Substitutions in a Nanobody Designed Against a Bacterial Universal Stress Protein

The starting design was a 113-residue nanobody modelled against a bacterial universal stress protein. Its CDR1 lay along the target's loop at Lys45 and Asp48, and its CDR2 against the strand from Leu87 to Glu90 and the helix bearing Leu59 and Met63. CDR3 and the framework faced the target's acidic Asp103 and Glu104. All structures and effects described here were computed, and none was confirmed by experiment.

Target sequence: MLKKEIKHILAPVDESSRSHRVVERAIEMAETFQAKLILLHVRQKVPDILGEPYYQKVLNQYMEKAEMITAPLKKLIEESGVAHEVLILEGDPAEAIIDAAGDEKCDLIVMGTRGLTNFQGMALGSVSHKVIHVMDLMILLVP

Starting nanobody, numbered sequentially rather than by antibody convention: DVQLQASGGGSVQAGGSLRLSCVASQNLSRNYDLGWYRQVPGSQRERVALILSGYPQYAGSVEGRFTISRDNAKNSIYLQMNNLKPEDSAVYYCRALGVGRYWGQGTQVTVSS

Folding the sequences together gives this model.
């Protein structure tokens, strides 16, 4: 079977400087294929050990940070006119990306090669490596 | 592992309301992420709403009309569906994220124009 039309594109982002470039490339792909773009951010889980009201306070802080990360990127997508949604998940980024790609029926993932650190040398960050290893769909890596 | 039972579907006229319930087979910690999905026969399943650590998110098509909520004492999540449209007709399923892909039986919602 020929690889099908690209209808749904997943763009996982974090707070690294690469996320702007990731979204720009994802917009270009969505325009080219007239596809829906799903902007994904995976935030940390709140530790189970916290009791109320501290659990809710930490959760609110994590959600505020997620909104700070995603809001400017969402604005870029809005300005482009591409059909889109923003999805915020929590937990392990690679697992969440894999789950979201399945649940949202994505045909393409556009993601950065690495997160924040480069002092370790570098070719691929652990998240990108795991996603590439597990997924059998098209992945566009953005350096 | 965790089984979830959806109920509360039915038939309603456009503009009406329904409340769906989903009960878990075992205690869910507040850190289990839960959601509602729907499927029209012959189409793929789509996300309707998620509640992650108690924080709700909605698909654009239902935002402002549907409300997801959680009652940990009853091991349950709910979906309040207001201002229903014929496009909302589907089998609705609930699921716990991160614990496998159990879809169980769904509950049919039919909205007539």
């Amino acid at each position: 079977m020929l690889k099908k039309e690209i209808k749904h594109i997943l763009a996982p982002v974090d707070e690294s400087s690469r996320s702007h470039r990731v979204v720009e490339r994802a917009i270009e792909m969505a325009e080219t294929f007239q596809a829906k773009l799903i902007l994904l951010h995976v935030r940390q889980k709140v530790p189970d050990i916290l009791g109320e009201p501290y659990y809710q306070k930490v959760l609110n802080q994590y959600m505020e940070k997620a909104e700070m990360i995603t809001a400017p990127l969402k604005k870029l997508i809005e300005e482009s006119g591409v059909a889109h949604e923003v999805l915020i998940l929590e937990g392990d980024p690679a697992e969440a990306i894999i789950d979201a790609a399945g649940d949202e029926k994505c045909d393409l993932i556009v993601m950065g090669t690495r997160g924040l650190t480069n002092f370790q040398g570098m070719a691929l960050g652990s998240v990108s490596h795991k996603v590439i290893h597990v997924m059998d769909l098209m992945i566009l890596l953005v350096p | 592992d965790v089984q979830l039972q959806a109920s509360g579907g039915g038939s309603v006229q456009a503009g009406g309301s329904l409340r769906l319930s989903c009960v878990a087979s075992q205690n869910l910690s507040r850190n289990y992420d839960l959601g509602w999905y729907r499927q029209v026969p012959g189409s793929q399943r789509e996300r309707v709403a998620l509640i992650l650590s108690g924080y709700p998110q909605y698909a654009g098509s239902v935002e402002g009309r549907f409300t997801i909520s959680r009652d940990n004492a009853k091991n349950s999540i709910y979906l309040q569906m207001n201002n229903l449209k014929p496009e909302d007709s589907a089998v609705y399923y609930c699921r716990a994220l991160g614990v496998g892909r159990y879809w169980g039986q769904g509950t049919q919602v039919t909205v007539s124009s």

1. Asn31→Phe/Tyr55→Gly was predicted to weaken binding greatly, and no reliable pose emerged. Asn31 in CDR1 had hydrogen-bonded to target Lys45 and Asp48, while Tyr55 in CDR2 had rested on target Leu59 and Met63. Phenylalanine lacks a polar side chain and glycine has none at all, so either could have been responsible.

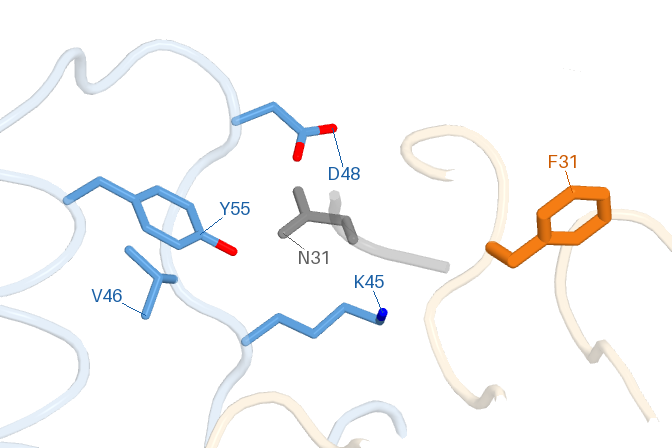
Asn31→Phe, overlaid on the earlier pose near target Lys45, Val46, Asp48 and Tyr55, with the old side chain gray, the new one orange and target residues blue. Dashes in these pictures mark polar contacts in a single prediction; a bond that most other predictions lack is treated as absent in the text.

2. Leu97→Arg in CDR3 was predicted to strengthen binding, and the variant became the working design. Leucine had made no consistent contact. Arginine formed a salt bridge with target Asp99 and a hydrogen bond to the backbone of target Glu90. A long cation apparently suited this acidic surface enough to outweigh the loss of the binder's Asp33 salt bridge to target Lys45.

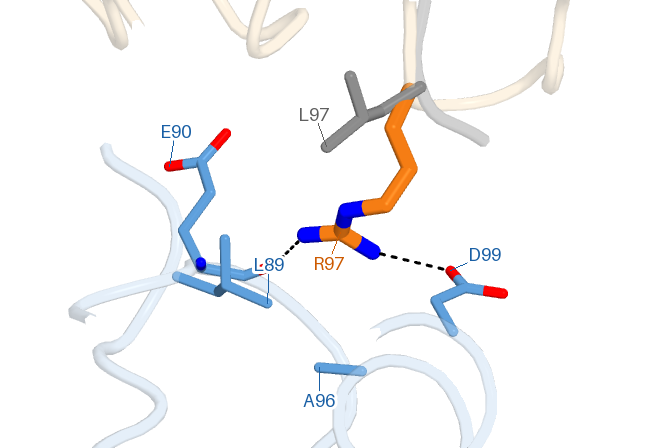
Leu97→Arg with target Leu89, Glu90, Ala96 and Asp99.

3. With Leu50→Ile/Arg95→Lys, predicted binding weakened, and the pair was dropped. Both side chains at CDR2 position 50 only grazed the target strand around Leu87 and Leu89. In CDR3, Arg95 had formed a salt bridge with target Asp103, whereas lysine found no stable partner. That loss was the likelier cause, although this round did not separate the two.

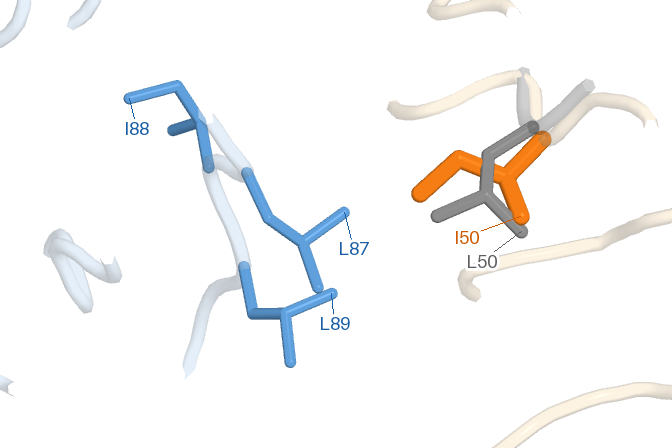
Leu50→Ile beside target Leu87, Ile88 and Leu89.

4. Gln57→Val in CDR2 was predicted to weaken binding severely, leaving no dependable pose. Glutamine had lain against target Ile88 and hydrogen-bonded to its backbone. Valine is shorter and its side chain cannot form that bond, which suggested that this strand required a polar partner despite its hydrophobic side chains.

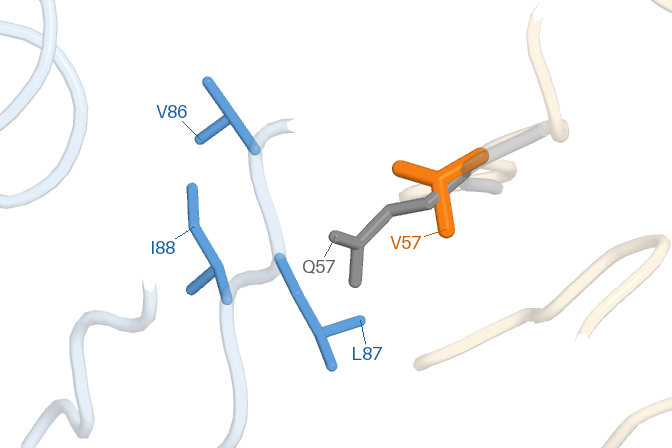
Gln57→Val, overlaid on the earlier pose beside target Val86, Leu87 and Ile88.

5. A large predicted loss of binding followed Arg30→Val/Ala59→Tyr, and the nanobody could not be placed with confidence. Arg30 in CDR1 had hydrogen-bonded to the backbone of target Asp48 and Leu50 and leaned on the target's Tyr55. Ala59 in CDR2 had only brushed target Glu85. Valine may have surrendered an anchor, or tyrosine may have crowded the strand.

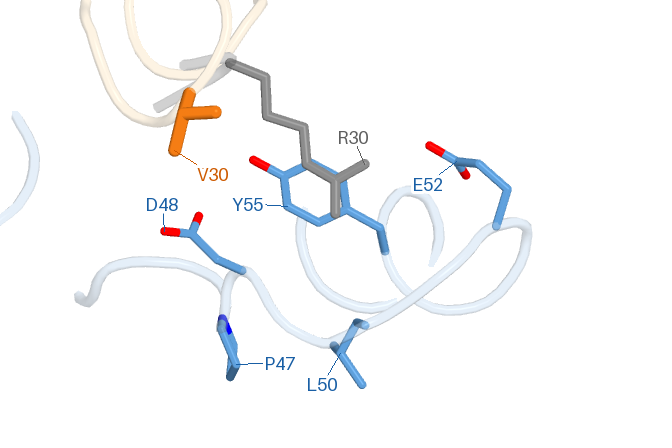
Arg30→Val, overlaid on the earlier pose near target Pro47, Asp48, Leu50, Glu52 and Tyr55.

6. Tyr55→Glu was predicted to weaken binding sharply. Glutamate still touched target Met63, as tyrosine had, so the contacts did not readily explain the size of the loss. A carboxylate may have been poorly accommodated against methionine and near target Glu67.

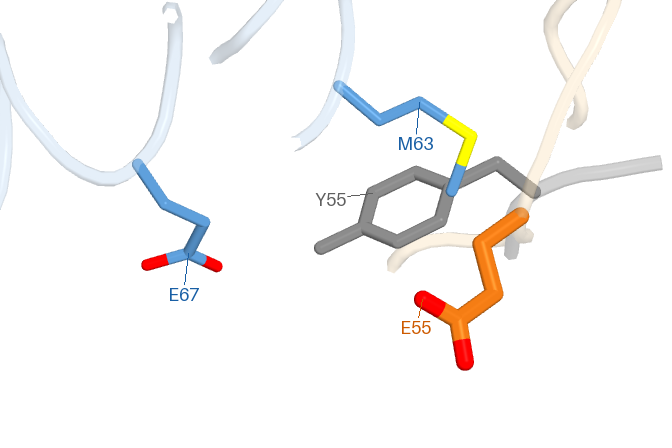
Tyr55→Glu with target Met63 and Glu67.

7. For Arg97→Asn, the prediction was much weaker binding and no trustworthy pose. The short, neutral amide could not reproduce arginine's salt bridge to target Asp99 and probably could not reach the backbone of target Glu90. Together with round 2, this pointed to a need for length and positive charge.

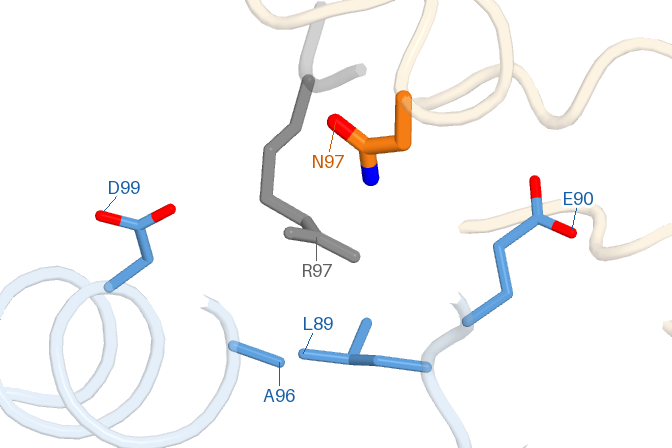
Arg97→Asn with target Leu89, Glu90, Ala96 and Asp99.

8. Tyr55→Arg/Arg95→Met was predicted to weaken binding and was set aside. Arginine at position 55 maintained contact with target Met63, but uncharged methionine at position 95 gave up the salt bridge to target Asp103. The binder's Arg97 also lost its hydrogen bond to the backbone of target Glu90. Neither substitution could be blamed alone.

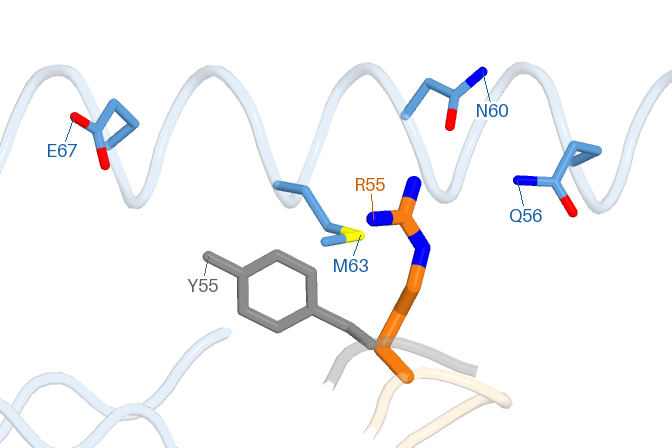
Tyr55→Arg with target Gln56, Asn60, Met63 and Glu67.

9. Tyr55→Val strengthened predicted binding and was carried into the working design. Valine packed against target Met63 just as tyrosine had. Elsewhere, the binder's Leu52 gained contact with target Ile88 and its Arg101 paired with target Asp103, while its Arg47 lost a salt bridge to target Glu85. A compact hydrophobic group may have let CDR2 settle more closely.

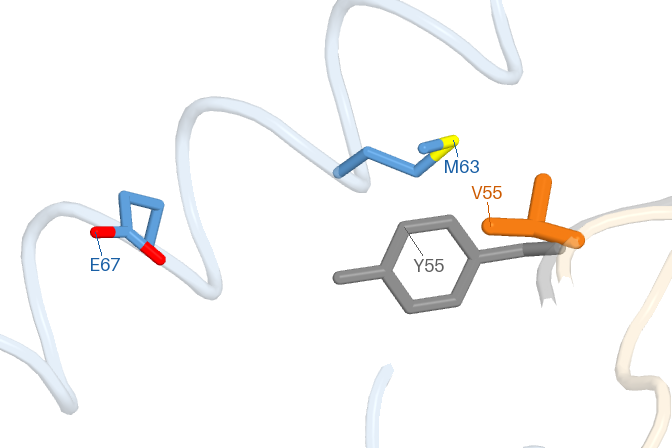
Tyr55→Val with target Met63 and Glu67.

10. Asp33→Gln in CDR1 left predicted binding essentially unchanged and was not retained. Aspartate had scarcely reached target Leu89, whereas the longer, neutral glutamine lay against target Glu90 and hydrogen-bonded to its backbone. The two contacts gained in round 9 disappeared, perhaps cancelling the benefit.

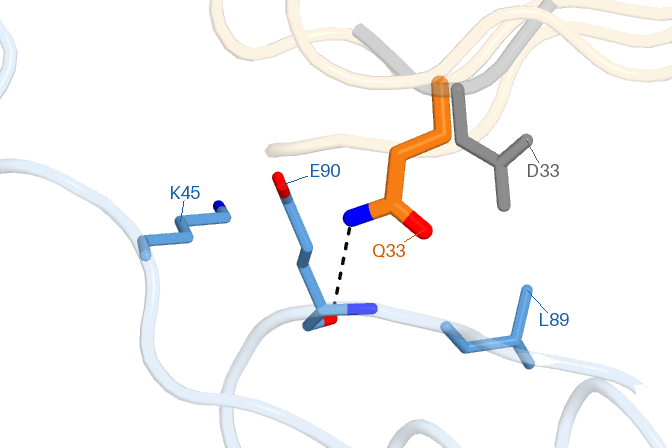
Asp33→Gln with target Lys45, Leu89 and Glu90.

11. On its own, Arg95→Lys was predicted to weaken binding. This time lysine preserved the salt bridge to target Asp103, although the binder's Arg30 and Arg45 lost packing against target Tyr55 and Lys105, respectively. Charge alone seemed insufficient, possibly because arginine's broader guanidinium group held the aspartate in a better geometry.

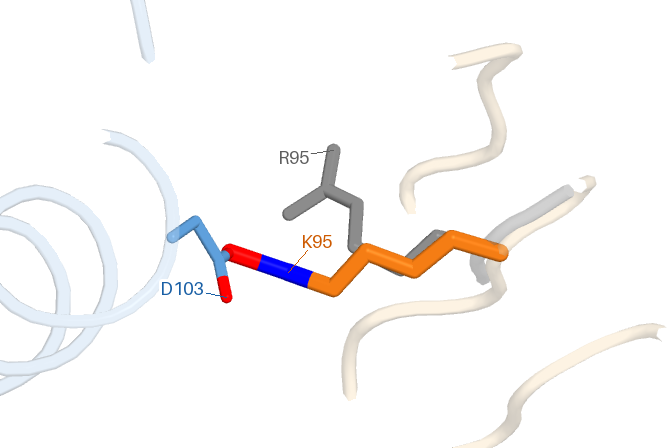
Arg95→Lys with target Asp103.

12. Asp33→Gln/Leu52→Ile was predicted to strengthen binding, and both substitutions entered the working design. Gln33 again bonded to the backbone of target Glu90. In CDR2, Leu52 had packed against target Ile88, Leu89 and Glu90; isoleucine kept the last two and made a backbone hydrogen bond to target Arg43. The binder's Val55 gained contact with target Leu59, and its Arg97 moved its salt bridge from target Asp99 to Asp103. Since Gln33 alone had made no difference, the gain probably depended on the β-branched isoleucine, either by itself or in partnership with glutamine.

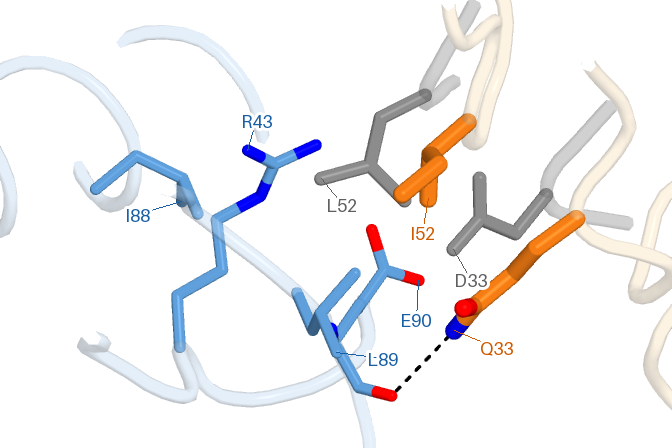
Leu52→Ile and Asp33→Gln with target Arg43, Ile88, Leu89 and Glu90.

13. Val55→Gly caused a steep fall in predicted binding. Valine had packed against target Leu59 and Met63, and glycine held neither. The binder's Ile52 also lost its contacts with target Arg43 and Leu89. Removing the side chain probably left the hydrophobic patch uncovered and loosened CDR2.

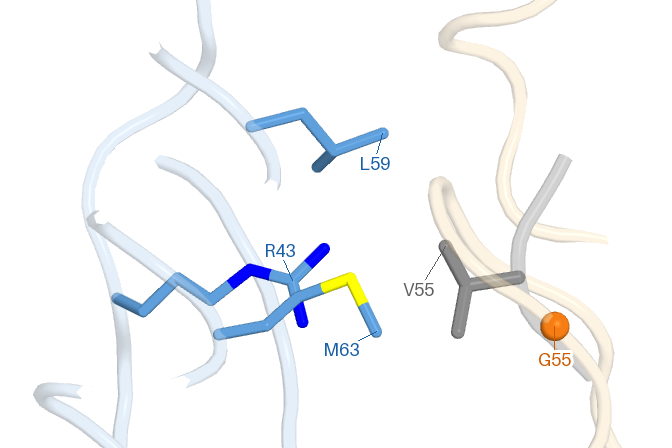
Val55→Gly with target Arg43, Leu59 and Met63.

14. The reversion Val55→Tyr was predicted to weaken binding, so valine stayed. Tyrosine touched target Met63 but not Leu59, and hydrogen bonds from the binder's Asn31 to target Lys45 and from its Ile52 to target Arg43 were lost. As in round 9, the ring appeared bulkier than the site preferred.

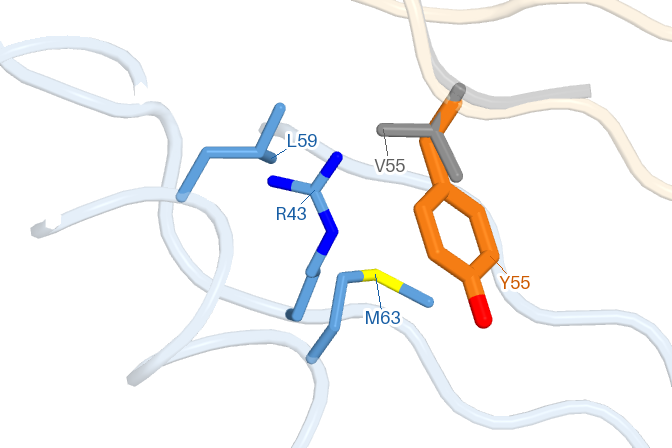
Val55→Tyr with target Arg43, Leu59 and Met63.

15. Weaker binding was predicted for Arg95→Ser, and it was not adopted. Serine, short and uncharged, lost the salt bridge to target Asp103, and the binder's framework Tyr37 lost its contacts with target Asp103 and Glu104. The binder's Arg101 took up a salt bridge to that aspartate but apparently did not compensate.

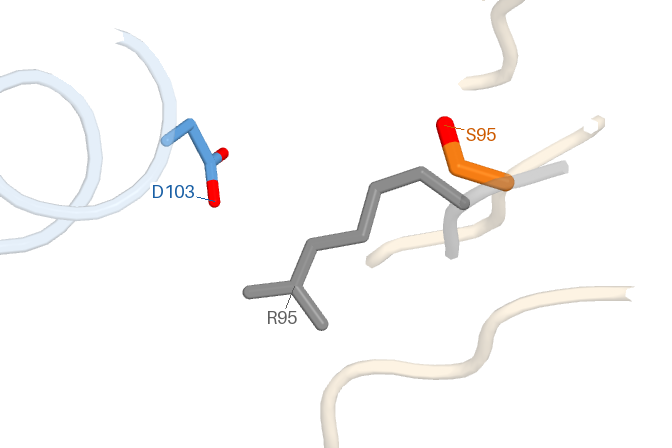
Arg95→Ser with target Asp103.

The best design was that of round 12, which carried Asp33→Gln/Leu52→Ile/Tyr55→Val/Leu97→Arg. It had a confidently modelled interface and was predicted to bind far more strongly than the starting nanobody.

Final sequence: DVQLQASGGGSVQAGGSLRLSCVASQNLSRNYQLGWYRQVPGSQRERVALIISGVPQYAGSVEGRFTISRDNAKNSIYLQMNNLKPEDSAVYYCRARGVGRYWGQGTQVTVSS

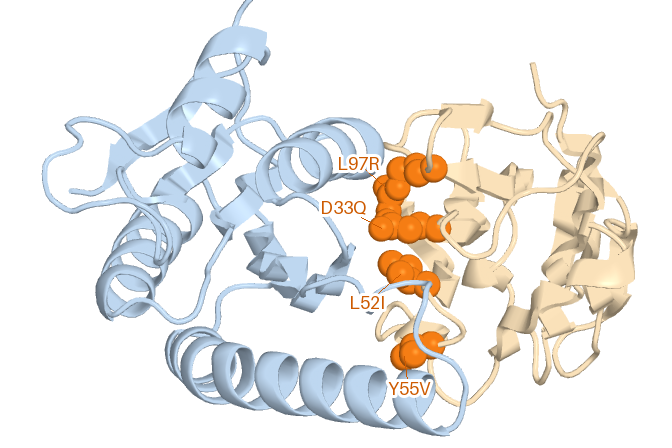
The final complex, with the target pale blue, the binder pale orange and the side chains that differ from the start as orange spheres.

The predictions favored long, positively charged side chains facing the target's Asp99 and Asp103, with arginine at binder positions 95 and 97 and support from Arg101. They also favored a compact hydrophobic residue, valine at binder position 55, against target Leu59 and Met63. Along the target strand from Ile88 to Glu90, they preferred glutamine at binder position 57 as a partner for the backbone, and Ile52 together with Gln33. The binder's Arg30 and Asn31 held the target loop around Lys45 and Asp48, though neither was tested alone. The choices they disfavored in the binder were glycine, glutamate or the bulkier tyrosine at position 55, valine at 57, leucine or asparagine at 97, and every replacement tried for Arg95, even lysine.